# Side-chain replacements in a minibinder against a phage integrase domain

The target was the phage integrase SAM-like domain-containing protein from Limosilactobacillus reuteri.

Target sequence: MVQVGKKRAIKFWKYYKEWYETYKYGDVRDVTYQRYILTGKQIKKLAPDLMLDKITRADIQKLINAYGQTHEKVTVRNFYRLLEAPIRDAVYEGWISRDPCYKIRITSQVRRKRNLRNG

Starting binder sequence: SEDSEEYKRDARELLRLLADSYDLDERKFRRFIDIADEINFTPRYWRRMARYALRRIRRANSSDESPSESESERVFRELHELLQEILRENQRQ

Structure prediction before any mutation:
């Protein structure tokens, strides 16, 4: 039974874990499921105190920027893609009042080695 | 073949997930992948790498705690050792 209005007071990383356990377990290939688990762990590592009902666009951008400190841009884009569905579902349910994914910029501080090697 | 290329893509994805699971150094990981691509491993060798990667990913994901730096270093060493074993076997051809 879904408890109206009470689920929004939850850590984002915990919501993410509950989401993929509910909707993805047994529905996707094992490698894809492991990717969801890993993404949840990264959210917990990088934004442990972020609450679902208080997520802003800035919070998502900060998370993406933090992940980009140690990952190449393509990896950061793939990470971000795994956030979109659970956030969209939370907006649909009314747990997030505004879409925090509006115009998020994929950023990375990690450059390809070949560009640095000759420079 | 198309099946051969799909399996290679799946193995590379698992290796990426392994690197993320243990927070491996991105530049060292990319060098490892570049070497594996240059050698043009057979599907059998890519399957060995994929099986190793999945096993370690599952181990990391079975715990709520992040891997330690020493665990991450061990995983990278094991991956490098697996590559060396494959290279020695490939030379017999």
């Amino acid at each position: 039974m879904v408890q109206v209005g009470k689920k929004r007071a939850i850590k984002f990383w915990k919501y993410y874990k509950e989401w993929y356990e509910t909707y993805k377990y047994g529905d996707v290939r094992d490698v894809t499921y492991q990717r969801y688990i890993l993404t949840g762990k990264q959210i917990k590592k990088l934004a442990p105190d972020l609450m679902l009902d208080k997520i802003t666009r800035a919070d998502i951008q900060k998370l993406i920027n933090a992940y980009g400190q140690t990952h190449e841009k393509v990896t950061v884009r793939n990470f971000y893609r795994l956030l979109e569905a659970p956030i969209r579902d939370a907006v649909y349910e009314g747990w997030i009042s505004r879409d925090p994914c509006y115009k998020i910029r994929i950023t990375s501080q990690v450059r390809r080695k070949r560009n640095l090697r000759n420079g | 073949s198309e099946d051969s290329e799909e399996y290679k893509r799946d193995a590379r994805e698992l290796l990426r997930l392994l690197a993320d699971s243990y927070d491996l150094d991105e530049r060292k990981f990319r060098r490892f992948i570049d070497i594996a691509d240059e050698i043009n491993f057979t599907p059998r060798y890519w399957r060995r790498m994929a099986r190793y990667a999945l096993r370690r990913i599952r181990r990391a994901n079975s715990s709520d705690e992040s891997p330690s730096e020493s665990e991450s270093e061990r995983v990278f060493r094991e991956l490098h050792e697996l590559l060396q074993e494959i290279l020695r076997e490939n030379q017999r051809q």

All structures and binding effects described here were computed, not measured.

## Round 1: D10→E/L17→K

Swapped into the starting design, the initial template, D10→E/L17→K impaired predicted binding. In the binder's first helix, D10 had only grazed target R29, whereas L17 had rested against target V31, R35 and L38. The variant could not be placed reliably. A lysine would bring positive charge to a largely greasy patch beside an arginine, a plausible cause of the loss.

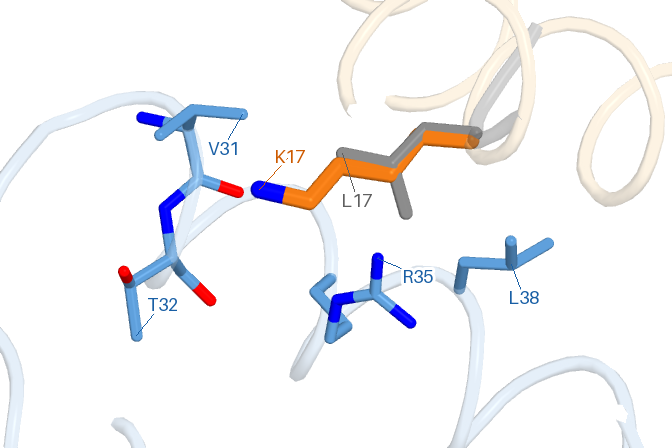
L17→K overlaid on the template's pose near target V31, T32, R35 and L38, with the old side chain gray, the new one orange and target residues blue. Dashes in these pictures mark polar contacts in a single prediction; some don't hold up in repeat predictions, and the text doesn't count them.

## Round 2: D20→A/R58→D

Grafting D20→A/R58→D onto the template greatly loosened its predicted grip. Binder D20 had hydrogen-bonded to target Y67 and H71, and R58, in the third helix, had formed a salt bridge with target D30. No dependable pose emerged. Alanine cannot make those side-chain hydrogen bonds, and aspartate would repel D30, so either replacement could have hurt.

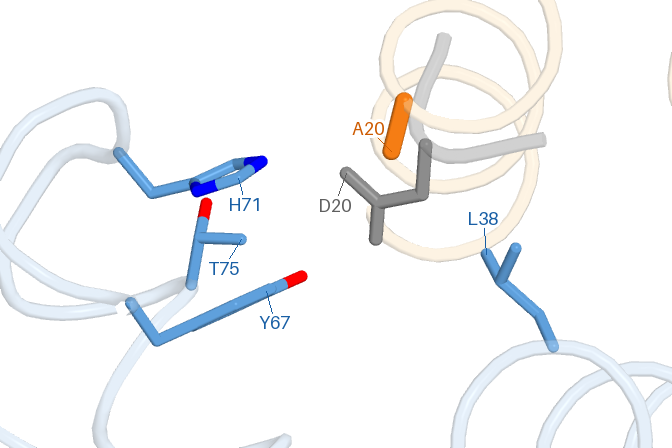
D20→A with target L38, Y67, H71 and T75.

## Round 3: E13→D/E26→F/R58→E

As a variant of the template, E13→D/E26→F/R58→E was a weaker predicted binder. The shorter D13 scarcely reached target R35, the salt-bridge partner of E13. In the second helix, F26 lost the glutamate's contacts with target E72 and V110. E58 lay against target Q34 but faced D30 with a like charge. The binder shifted, and its D23 lost a salt bridge to target K45. Broken charge pairs probably contributed to the decline.

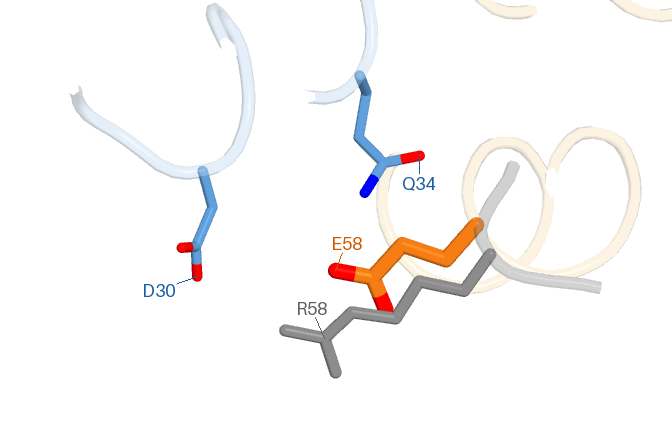
R58→E with target D30 and Q34.

## Round 4: E26→R/K28→R

Judged against the template, E26→R/K28→R conferred improved predicted binding. Binder E26 had sat close to the equally negative target E72, while R26 donated a hydrogen bond to the backbone of target R111. Relieving that repulsion may have helped. Position 28 made no lasting contact either way.

Elsewhere, binder R16 gained a hydrogen bond to target T75 and binder L54 settled against target V31, although the bridge from binder D23 to target K45 disappeared. This variant became the template.

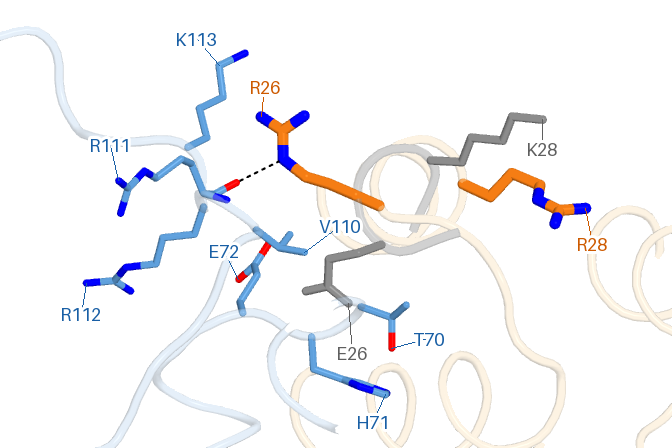
E26→R/K28→R with target T70, H71, E72 and V110 through K113.

## Round 5: L18→A/R26→F

The L18→A/R26→F variant was expected to bind less tightly than the template. F26 gave up the hydrogen bond to target R111 and only brushed target T70. Binder L14 gained contact with target V31, but binder D20 lost a salt bridge it had been making with target R35. Position 18 stayed off the interface, though trimming a leucine can weaken a binder's own packing, so the loss could not be pinned on F26.

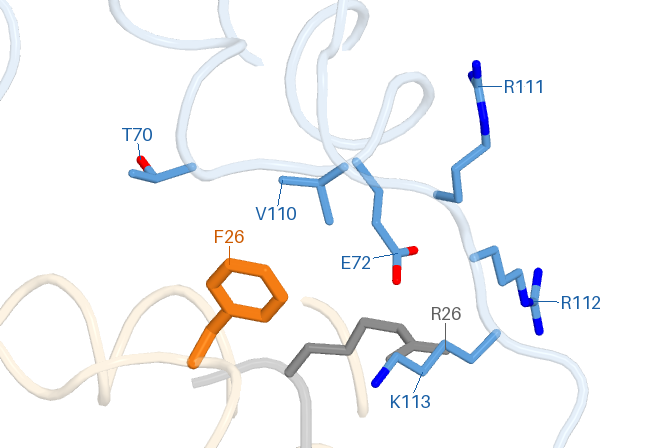
R26→F with target T70, E72 and V110 through K113.

## Round 6: R58→T/N61→T

With R58→T/N61→T, predicted affinity fell sharply. Binder R58 had paired with target D30 and leaned on Q34. Binder N61 had hydrogen-bonded to both the side chain and backbone of target Q34 while touching I37. The model found no convincing pose. Threonine is short, branched and uncharged, and probably could not reproduce either arrangement.

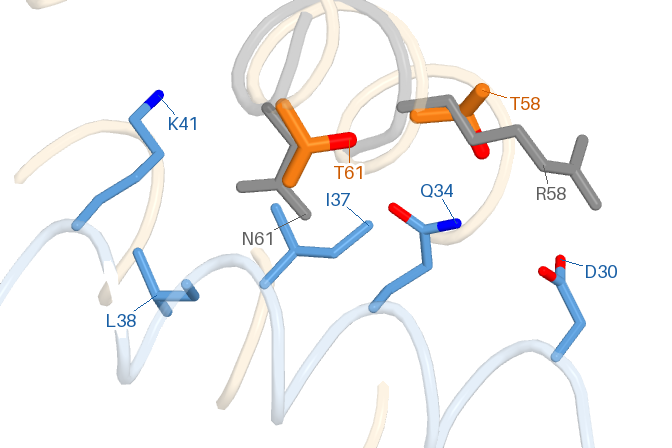
R58→T/N61→T overlaid on the template's pose, with target D30, Q34, I37, L38 and K41.

## Round 7: E13→Q/S21→F/N61→Y

Introduced into the template, E13→Q/S21→F/N61→Y severely impaired predicted binding. In the template, binder E13 had paired with target R29, S21 had skimmed target L38, and N61 had held target Q34. The variant's placement was uncertain. Glutamine removed a charge, and the aromatic rings may have crowded spaces that suited small polar residues.

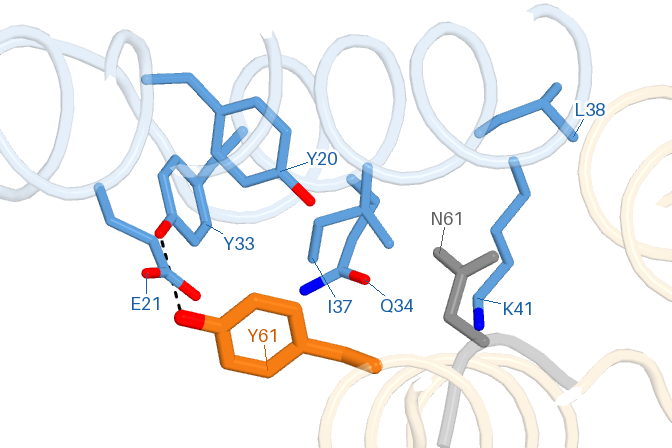
N61→Y with target Y33, Q34, I37, L38 and K41 among the residues shown.

## Round 8: R26→H/L54→I/D64→A

Grafting on R26→H/L54→I/D64→A loosened the template's modelled grip. H26 lay against target E72 and V110 without the arginine's bond to R111. I54 left target V31 and barely reached D30, and A64, in a binder loop, lost the aspartate's salt bridge with target K44. Binder D20 traded target R35 for hydrogen bonds to Y67 and H71, and binder R16 leaned on target T75, but these gains apparently did not cover the losses.

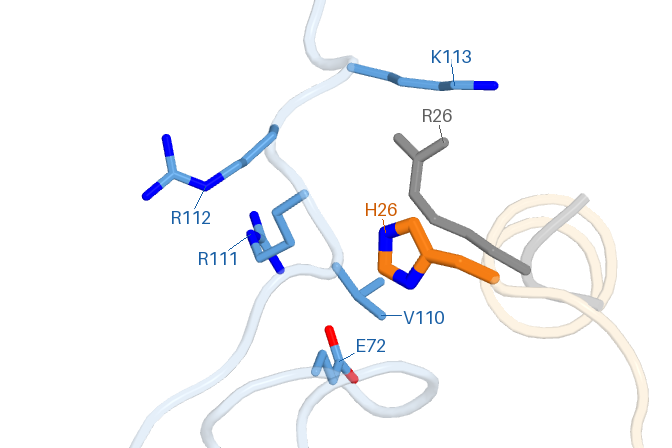
R26→H with target E72 and V110 through K113.

## Round 9: L54→I/R58→Y/S63→D

As a variant of the template, L54→I/R58→Y/S63→D was predicted to be a much weaker binder. The replacements altered the residues that met target V31, D30 and K41, respectively, and left no trustworthy pose. Tyrosine could not supply the positive charge opposite D30. Binder S63 had bonded to target K41 through its backbone, so the effect of aspartate there was harder to judge.

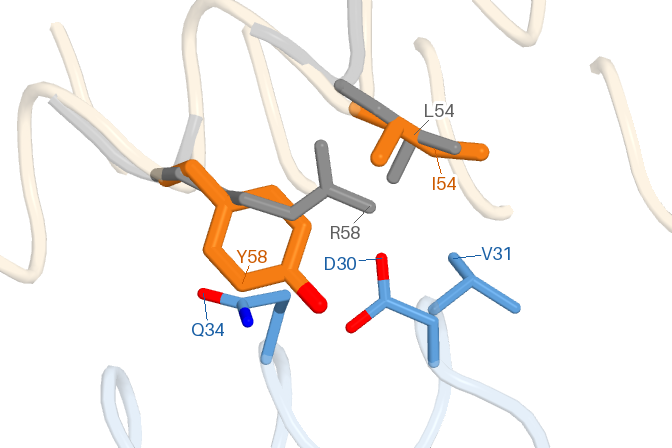
L54→I/R58→Y overlaid on the template's pose, with target D30, V31 and Q34.

## Round 10: L17→Y/R58→Q

Judged against the template, L17→Y/R58→Q conferred greatly diminished predicted binding. Binder L17 had nestled among target V31, Q34, R35 and L38, where a rigid tyrosine ring may have been too bulky. Glutamine at 58 kept a polar tip but lacked the charge to form a salt bridge with target D30. No pose was well supported.

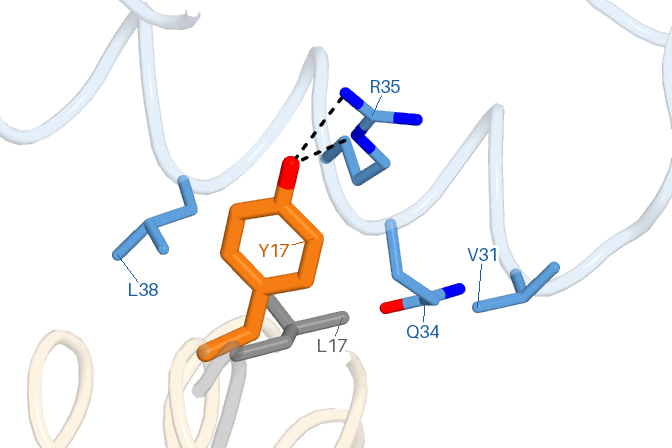
L17→Y with target V31, Q34, R35 and L38.

## Round 11: L17→M/R58→P

The L17→M/R58→P variant was expected to bind far less tightly than the template, and it had no reliable pose. Methionine preserved the nonpolar character of the residue facing target V31 and L38. Proline was the likelier culprit, since it removed the charge opposite target D30 and tends to disrupt helices.

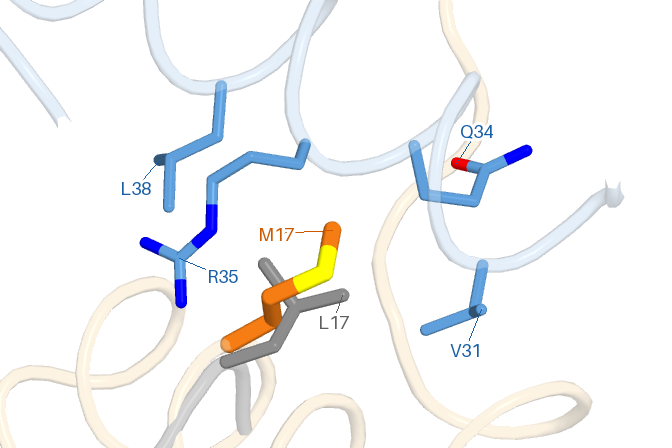
L17→M overlaid on the template's pose, with target V31, Q34, R35 and L38.

## Round 12: L17→Q/I57→L/S63→A

Predicted affinity dropped steeply with L17→Q/I57→L/S63→A, and the binding arrangement was unresolved. Glutamine would put a polar amide where leucine had covered target V31 and L38. The other replacements looked milder: leucine reshaped the side chain that had touched target Q34, and alanine retained the backbone that had bonded to target K41. Their effects could not be separated.

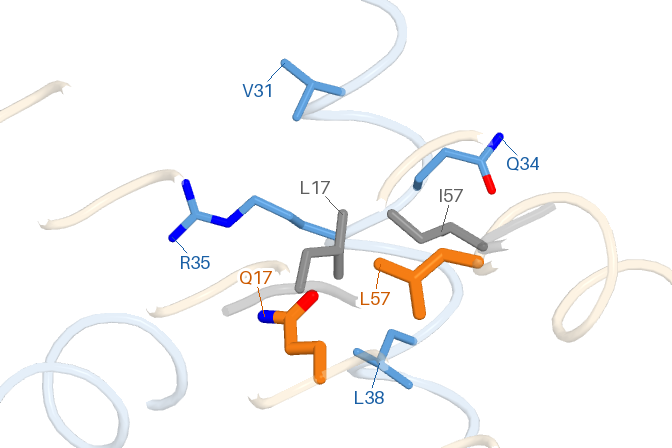
L17→Q/I57→L with target V31, Q34, R35 and L38.

## Round 13: R58→E/E65→V

Swapped into the template, R58→E/E65→V badly impaired predicted binding and yielded no credible pose. Binder E65, in a loop, had only fleeting contact with target K41. The charge reversal at 58 seemed more consequential, turning an attraction to target D30 into a likely repulsion.

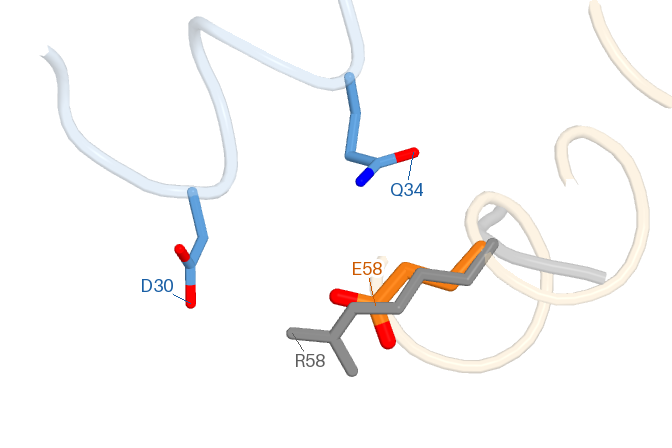
R58→E with target D30 and Q34.

## Round 14: I57→F/N61→M

Grafting I57→F/N61→M onto the template loosened its computed grip considerably. Both original residues had met target Q34, I57 by nonpolar contact and N61 by hydrogen bonds. The variant could not be positioned with confidence. Methionine lacks asparagine's amide, and phenylalanine may have needed more room than the site offered.

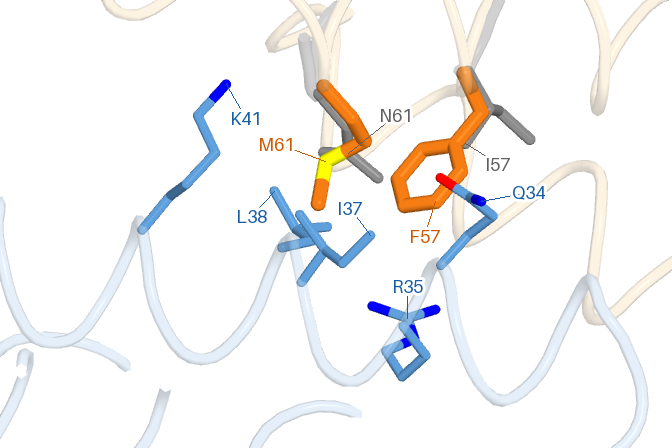
I57→F/N61→M overlaid on the template's pose, with target Q34, R35, I37, L38 and K41.

## Round 15: L17→I/R26→N

As a variant of the template, L17→I/R26→N was a far weaker predicted binder. I17 kept target R35 and L38 but lost V31 and Q34, suggesting that shape mattered as well as greasiness. N26 only grazed target T70 and V110 and made no bond to R111. Binder R16 lost its hydrogen bond to target T75, and binder L54 left target V31. New contacts from binder E13, L14 and D20 to target R35, V31 and L38, respectively, apparently did not compensate.

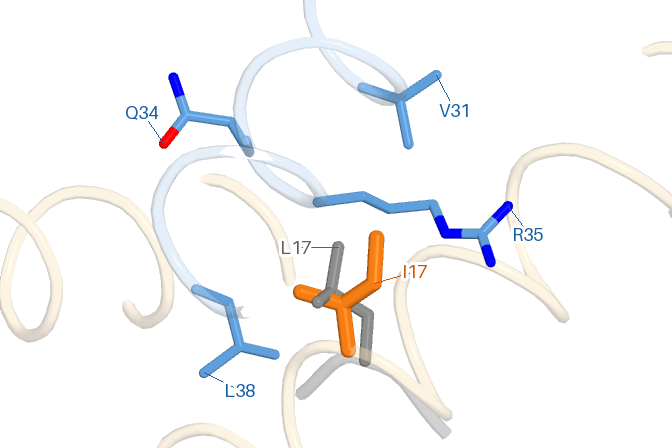
L17→I with target V31, Q34, R35 and L38.

## Round 16: L17→M/R26→F/S66→E

Judged against the template, L17→M/R26→F/S66→E conferred better predicted binding. The flexible M17 lay against target Q34, R35 and L38. F26 exchanged the bond to target R111 for contact with E72, and loop residue E66 just reached the oppositely charged target K45, where serine had made no lasting contact.

Binder E13 took over the salt bridge to target R35 from D20, which now touched target L38 and hydrogen-bonded to Y67. Binder R16 lost its bond to target T75, and binder I57 left target Q34. These trades did not clearly explain the gain. L17→M and R26→F had each appeared in a losing combination, so their companions evidently mattered. The variant became the template.

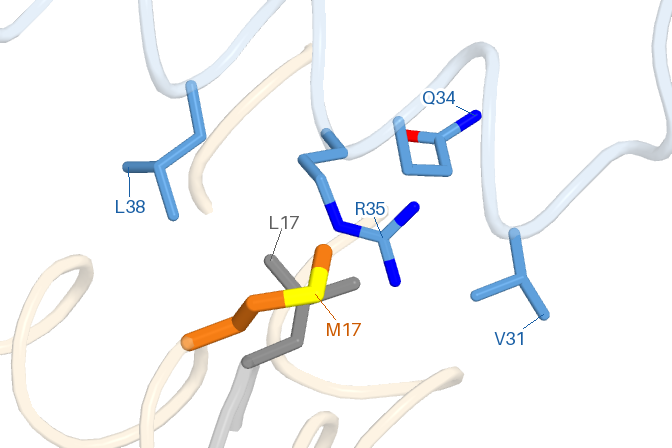
L17→M with target V31, Q34, R35 and L38.

## Round 17: L14→F/L54→F/D64→E

The L14→F/L54→F/D64→E variant was expected to bind much less tightly than the template. Both binder leucines had rested on target V31, with L54 also touching Q34, while D64 had only skimmed target K41. No dependable pose remained. Larger rings converging on the same valine may have pushed the surfaces apart.

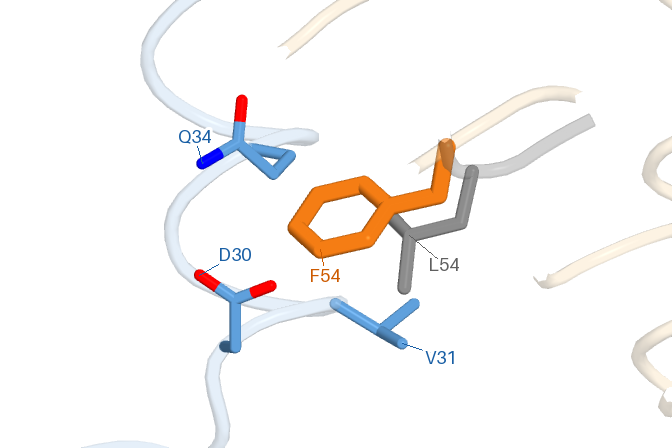
L54→F overlaid on the template's pose, with target D30, V31 and Q34.

## Round 18: E13→D/N61→Y

With E13→D/N61→Y, computed affinity went down sharply and the pose became uncertain. Binder E13 had lain along target R35 and formed a salt bridge with it, a reach that aspartate may have lacked. Binder N61 had fitted among target Q34, I37 and K41, where tyrosine probably could not reproduce its hydrogen bonds.

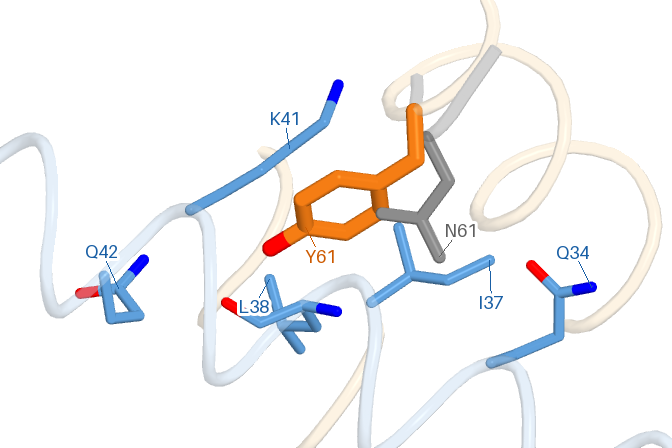
N61→Y overlaid on the template's pose, with target Q34, I37, L38, K41 and Q42.

## Round 19: S21→A/I33→L

Swapped into the template, S21→A/I33→L boosted predicted binding. A21 only brushed target L38, as serine had, though alanine generally favors a helix more. In the second helix, L33 reached target R112, whose long side chain offers some nonpolar surface, whereas I33 had made no lasting contact.

Binder R16 gained contact with target H71 and T75. Binder D20 lost some packing against target L38 and H71, and binder R12 came near the like-charged target R112. Either replacement could have supplied the net gain, and both were kept.

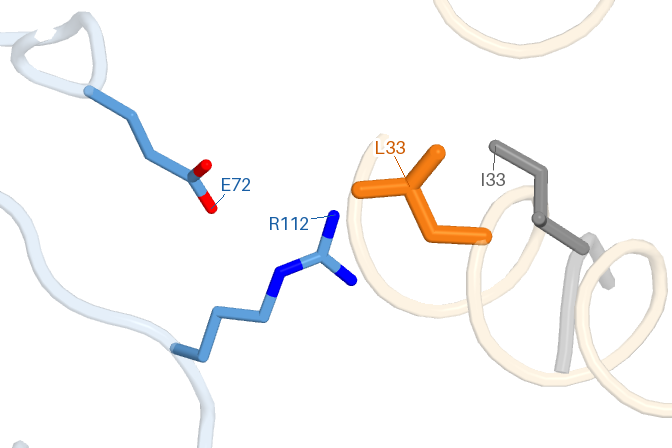
I33→L with target E72 and R112.

## The resulting design

The best design came from round 19 and differed from the start by L17→M/S21→A/E26→F/K28→R/I33→L/S66→E. It was predicted to bind far better than the starting design, with a confidently modelled interface.

Final binder sequence: SEDSEEYKRDARELLRMLADAYDLDFRRFRRFLDIADEINFTPRYWRRMARYALRRIRRANSSDEEPSESESERVFRELHELLQEILRENQRQ

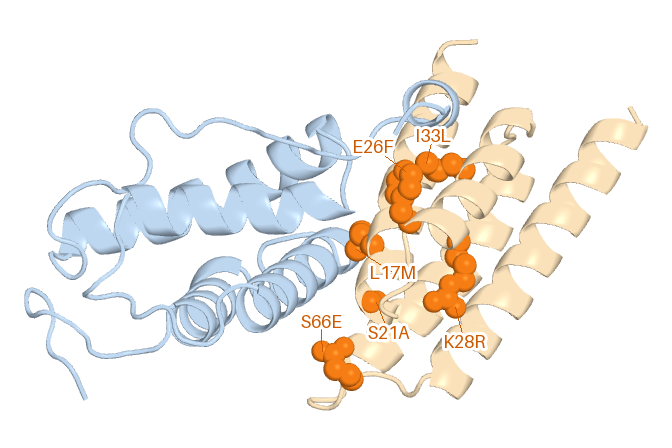
The whole final complex, with the target pale blue, the binder pale orange and side chains that differ from the start as orange spheres.

## What the predictions favored

Along the target helix running from D30 to K41, the predictions favored arginine at binder position 58, opposite target D30, and asparagine at 61, hydrogen-bonded to target Q34. Every variant that replaced either fared worse, although each also carried other replacements. Nonpolar side chains covered the neighboring surface: methionine or leucine at 17 against target V31, R35 and L38, leucine at 54 against V31, and isoleucine at 57 against Q34. The binder's backbone at 60, 61 and 63 held target K41.

Acidic binder residues supplied further anchors, with E13 pairing with target R35, D20 bonding to target Y67 and H71, and D23 pairing with target K45. Binder R16 rested on target H71 and T75. At the target's loops, binder F26 met E72 and V110, binder R30 bonded to the backbone of R111, and binder L33 and D37 gave R112 a nonpolar and an acidic partner. Position 26 accepted arginine or phenylalanine, depending on the accompanying replacements.

The predictions argued against an acid facing target D30, losing the amide at binder position 61, shortening E13, and proline in the third helix. They also disfavored combinations that put lysine, glutamine, isoleucine or tyrosine at 17, or aromatic rings at 14, 21, 54 or 57.